The binder covers a face of β-sheet, and the loops around it, on a DUF3630 family protein from Litorilituus sediminis. This surface mixes hydrophobic side chains with serines, arginines and aspartates.

Target sequence: MREKVVVLSVIDKKSIQSIRLLDDVIVIGWLNTWYQEDIEDLLSVIVSLSNDIEIVEKLIGADRESIRITWQQQFYFVLHFDFYSQSCWIDGEDHHSSNNLPALLDDIMVDRDE

Starting minibinder, 79 residues: LSILEPGNLYVTAVKAADGDIYLVLRNERGEKFVFILKDDEETREFLSEFGVEIGKPKEISAENKERFVLRAIYLARKR

Folding the sequences together gives this model.
């Protein structure tokens, strides 16, 4: 009964490999290959990292799915899942929000301050 | 692919502490595209082929854009 394990059903905080601020994007690395049908679970994990994130809008495109969010009811960010690059990142919708990406990172990342 | 819309791409490669190479691409409208690549021989040859150096912005011409992007996708997926 253990000859093959193809279950990808458990997506939780441990599925995150890395969260890293680069320039003006927060890049989120996931441990395992993910597919479009996983995105709701991945999004749920990210939202769970903070009490201050609210989802505003989901934009489903051919190349990527983007989720507009607010943080602290004051800043506007977009979380992107790109199907082709298998990449996930957050950027700011405006300069004001982008300047607060470091603060957002601190909120969602307790153990990653190296 | 919206990353292939007309115009040049602007690329910055960053070597992160985790050992991976992160590419941040911008089209002429400023829209961003992020790729995470392993730092291996194949990736370094790719960057060298297009003249991309870690930490230095590079413009990828419209003529080379599709080839550059398709290789970046391949490398990101095999990571």

None of these binders has been made or assayed, so every structure and every effect on binding is a prediction. At the start, the binder's third strand forms backbone hydrogen bonds with the target, while its first two strands, second helix and chain ends add further contacts. Each candidate makes one edit to the parent sequence, the best design so far, and replaces it only by ranking better.

What does Ala16Arg do in the binder's first strand? The predicted effect is negative. Alanine rests against target Arg20, whereas the arginine candidate has no reliable bound arrangement. A long, positive side chain may crowd or repel the target's own arginine.

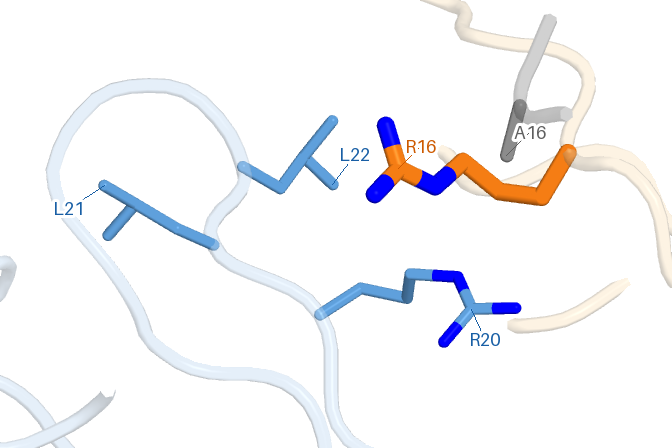
Ala16Arg is shown with the old side chain in gray, the new one in orange, and target Arg20, Leu21 and Leu22 in blue. Only one of the repeated predictions is pictured each time, with dashes for its possible hydrogen bonds; the text follows the consensus of the predictions, so the two can differ.

How does Val34Thr fare in the third strand? It ranks worse. Valine nestles against target Val27 and Trp89 while its backbone bonds to target Ser85 and Ser87. With threonine, the binder's placement becomes uncertain. The two side chains have similar shapes, suggesting that a hydroxyl is unwelcome on this hydrophobic patch.

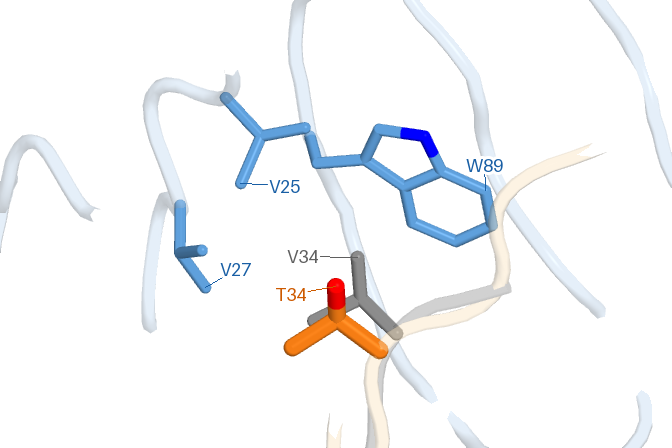
Val34Thr appears with target Val25, Val27 and Trp89.

What follows from Arg77Glu, a charge reversal in the second helix? By the model, binding is less likely. Arginine hydrogen-bonds to the backbone of target Phe83 and Tyr84 and leans on that tyrosine. Glutamate's side chain cannot donate such bonds, which may be why no convincing complex emerges.

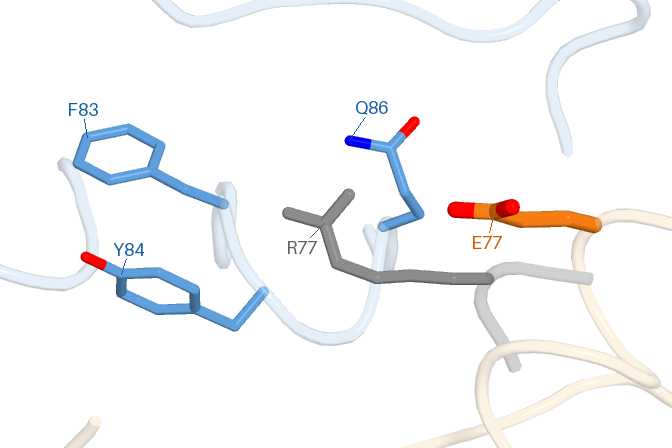
Arg77Glu is drawn with target Phe83, Tyr84 and Gln86.

How does Arg79Tyr, at the binder's C-terminus, compare? This candidate ranks worse. Arginine hydrogen-bonds to target Gln17; with tyrosine, the binder cannot be placed confidently. The stiffer ring may be a poor substitute for arginine's flexible reach.

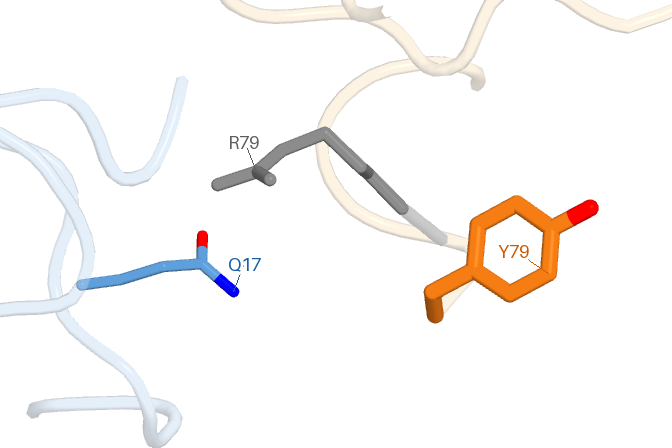
Arg79Tyr is shown with target Gln17.

What happens with Ala76Leu in the second helix? Its predicted effect is negative. Alanine fits against target Ser85, and leucine leaves the complex ill defined, perhaps because there is little room beyond a methyl group.

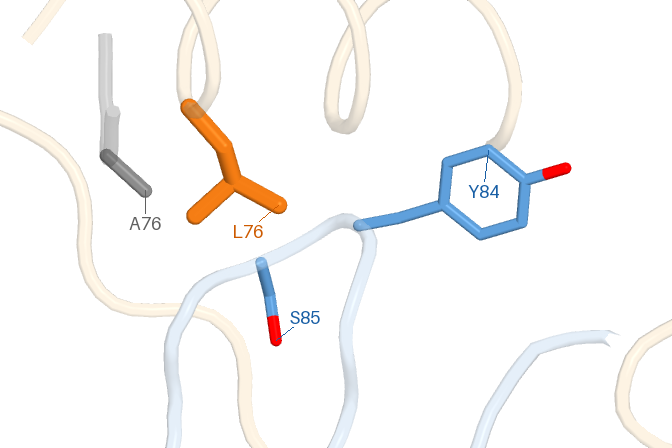
Ala76Leu appears with target Tyr84 and Ser85.

What does Asp20Tyr do in the second strand? The candidate ranks better and becomes the parent sequence. Aspartate has no lasting contact, while tyrosine grazes target Gln17. So faint a contact explains little, and removing the negative charge may matter as much as adding the ring.

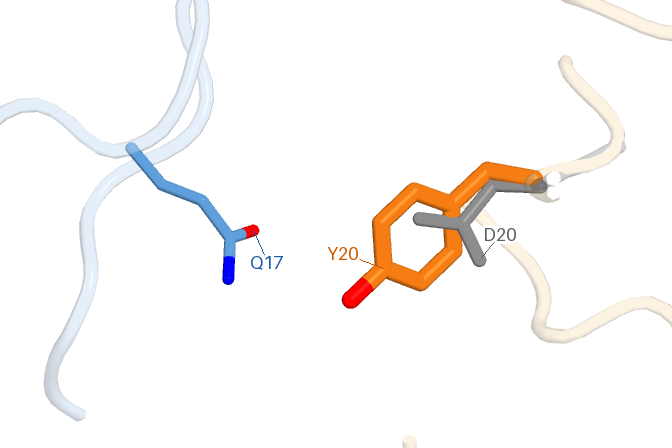
Asp20Tyr is drawn with target Gln17.

How does Phe35Trp fare in the third strand? The model makes it less likely to bind. Both rings lie against target Ser85, and tryptophan adds hydrogen bonds to target Asp82 and Ser85. Binder Leu1 and Val34 gain packing too, but Val34 loses its backbone bond to target Ser85. That loss may outweigh the gains.

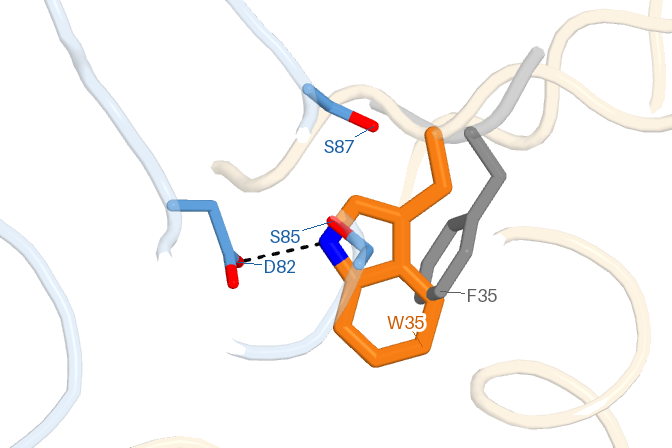
Phe35Trp is shown with target Asp82, Ser85 and Ser87.

What comes of Arg77Gln, which puts a neutral amide in the second helix? It ranks worse. Glutamine keeps the bond to the backbone of target Tyr84, but gives up the packing there and the bond to target Phe83. Binder Ser2 also loses a hydrogen bond to target Asp63. Together with the glutamate result, this suggests that arginine's length and multiple donors suit the site.

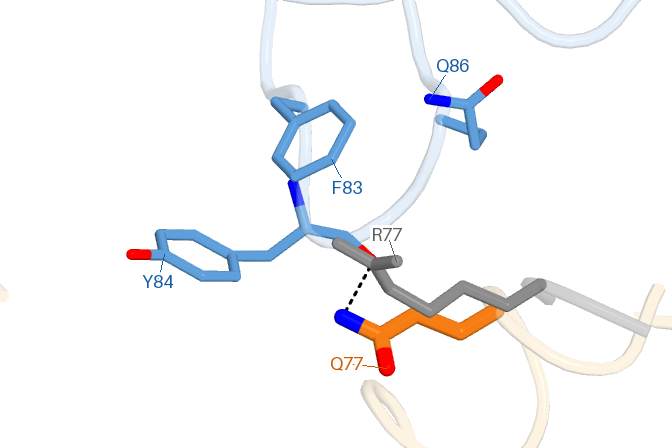
Arg77Gln appears with target Phe83, Tyr84 and Gln86.

How does Ile3Asn, in the N-terminal loop, affect the design? The predicted effect is negative. Isoleucine only brushes target Asp63, and asparagine makes no consistent contact. Farther away, binder Lys32 and Phe33 let go of target Arg64, and binder Val34 loses its backbone bond to target Ser85. Isoleucine may therefore help position the third strand.

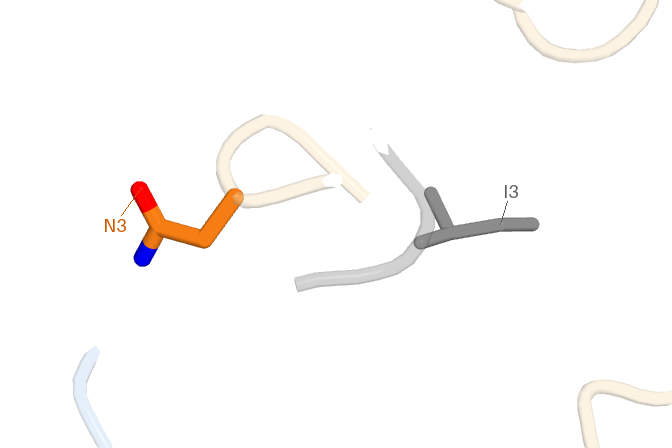
Ile3Asn is shown with no target residue near enough to draw.

Where does Tyr20Glu, in the second strand, stand? It ranks worse than the parent sequence. Either residue just skims target Gln17, but packing is lost between binder Ala16 and target Arg20, and between binder Arg77 and target Tyr84. With both acids trailing tyrosine, this position seems to prefer an uncharged ring.

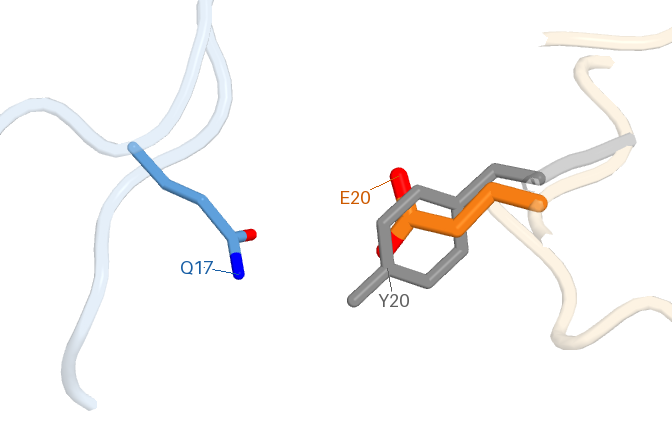
Tyr20Glu is drawn with target Gln17.

What does Ala16Glu do in the first strand? The predicted effect is strongly positive, and the edit is carried forward. Glutamate gives up alanine's packing against target Arg20 and holds no steady contact itself. However, binder Lys15 now meets target Leu22, binder Ala17 meets target Arg20, and binder Tyr20 hydrogen-bonds to target Gln17, although binder Arg77 stops packing against target Tyr84. Negative charge near the target arginine may help the strand settle, which would also fit the poorer result with Ala16Arg.

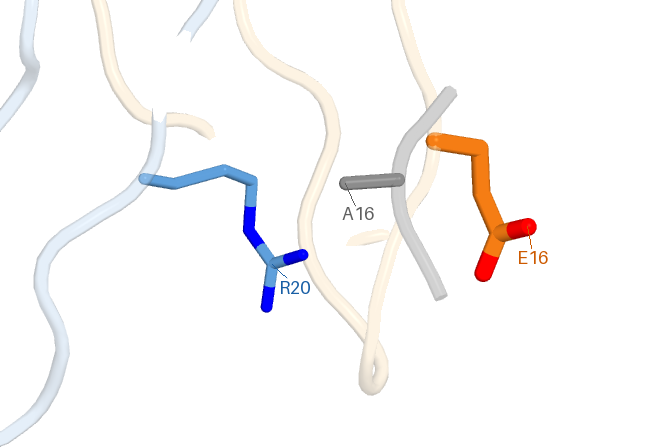
Ala16Glu appears with target Arg20.

How does Val34Ser compare in the third strand? By the model, this candidate is far less likely to bind. Valine covers target Val27 and Trp89, whereas serine yields no dependable complex. As with threonine, trading hydrophobic surface for a hydroxyl is the probable cost.

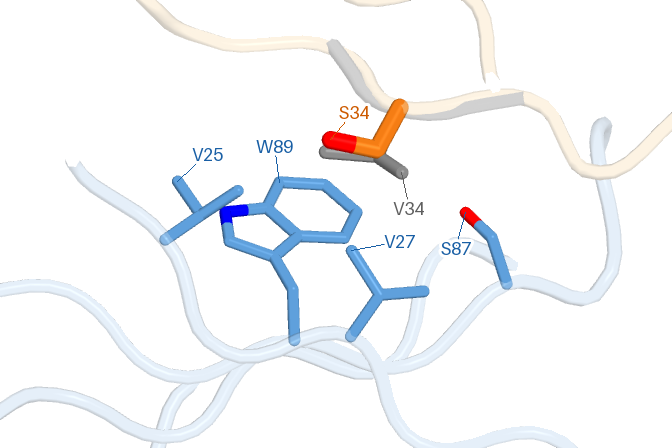
Val34Ser is shown with target Val25, Val27, Ser87 and Trp89.

What follows from Ala17Gly in the first strand? The ranking hardly moves, so alanine stays. Its packing against target Arg20 fades to a light touch with glycine, while binder Glu16 gains a backbone hydrogen bond to that arginine. The changes may offset each other.

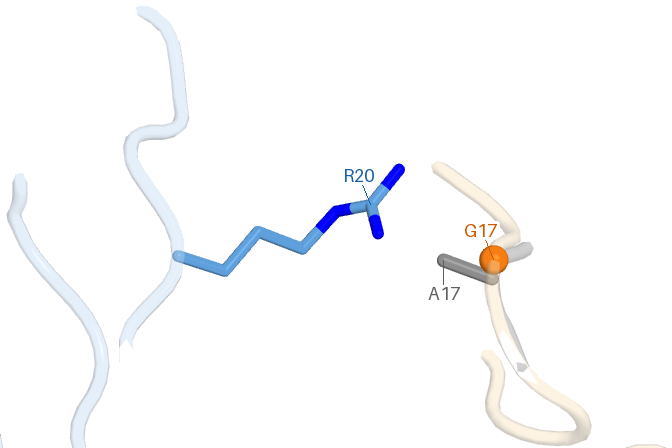
Ala17Gly is drawn with target Arg20.

What happens with Phe35Met in the third strand? The candidate ranks worse. Methionine still lies against target Ser85, and binder Tyr22 and Arg77 gain contacts, but binder Val34 loses its backbone bond to that serine. Tryptophan costs the same bond, so phenylalanine's shape may be what keeps the strand aligned.

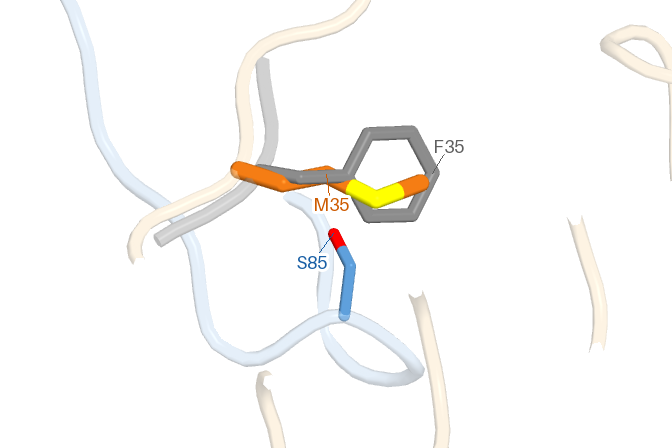
Phe35Met appears with target Ser85.

How does Lys15Glu, a charge reversal in the first strand, fare? Binding is more likely, by the model, and the edit joins the parent sequence. Lysine forms a salt bridge with target Asp23; glutamate pairs with target Arg20 instead, and both rest on target Leu22. Binder Thr12 and Ala13 now engage target Asp23, and binder Tyr22 hydrogen-bonds to target Ser18. The benefit plausibly comes from pairing the arginine while neighbours take over the aspartate.

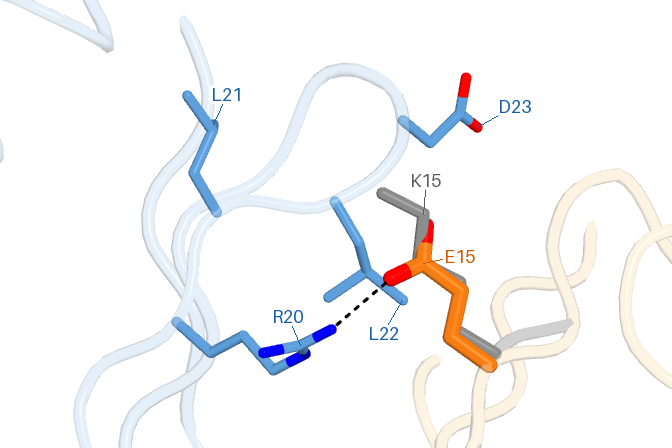
Lys15Glu is shown with target Arg20, Leu21, Leu22 and Asp23.

What does Arg26Lys do in the second strand? The predicted effect is about neutral, and arginine stays. Its salt bridges to target Asp23 and Asp24 disappear, with lysine finding no regular partner. These bridges may contribute little, as is common for charge pairs exposed to water.

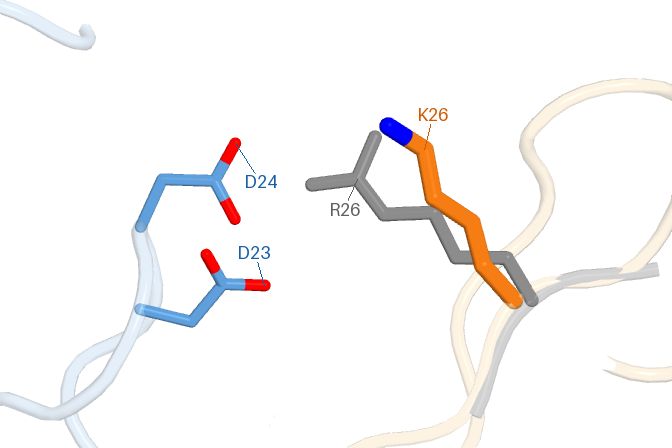
Arg26Lys is drawn with target Asp23 and Asp24.

Where does Ala13Glu, in the first strand, stand? It ranks roughly level with the parent sequence and is not kept. Alanine touches target Asp23; glutamate also bonds to that residue's backbone and reaches target Leu22. However, its charge sits near target Asp23 and Asp24, and binder Thr12, Tyr22 and Val24 lose contacts, so gains and costs appear to cancel.

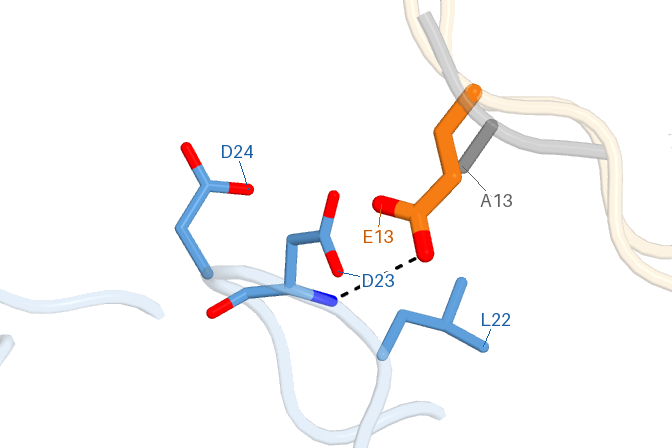
Ala13Glu appears with target Leu22, Asp23 and Asp24.

What comes of Leu1His at the N-terminus? The predicted effect is negative. Leucine sits against target Tyr84, while histidine only grazes it and target Asp63. A new contact between binder Val24 and target Asp23 apparently does not repay the lost hydrophobic packing.

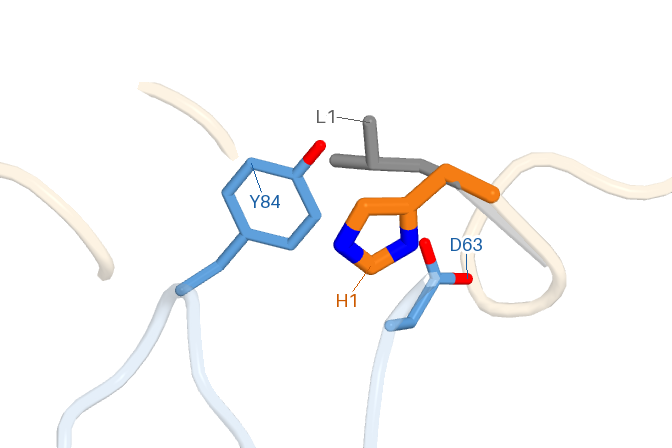
Leu1His is shown with target Asp63 and Tyr84.

The best design overall carries Asp20Tyr, Ala16Glu and Lys15Glu. It ranks far better than the start, and its interface is predicted with confidence.

Final sequence: LSILEPGNLYVTAVEEADGYIYLVLRNERGEKFVFILKDDEETREFLSEFGVEIGKPKEISAENKERFVLRAIYLARKR

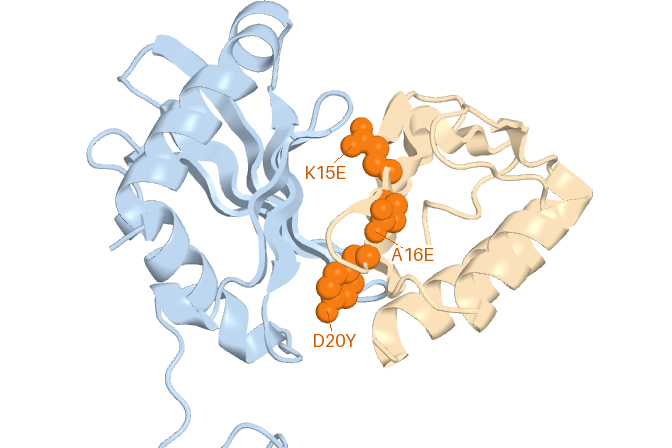
The final complex shows the target in pale blue and the binder in pale orange, with side chains that differ from the start as orange spheres.

Against this target, the predictions favor a binder anchored by its third strand, with backbone bonds to target Arg64, Ser85 and Ser87. That strand does best with hydrophobic Val34 over target Val27 and Trp89, and with Phe35 beside it. Around target Phe83 to Ser85, the preferred binder residues are a small Ala76, a long, hydrogen-bonding Arg77 and a nonpolar Leu1. Binder Ile3 and Arg79 also outrank the replacements tried.

Near target Arg20, the predictions favor glutamates at binder positions 15 and 16, with tyrosine at binder position 20 facing target Gln17. Binder positions 13, 17 and 26 tolerate the edits tried. They weigh against hydroxyl side chains at 34, arginine at 16, acids at 20 or 77, extra bulk at 76, and new side-chain contacts that come at the expense of the third strand's backbone bonds.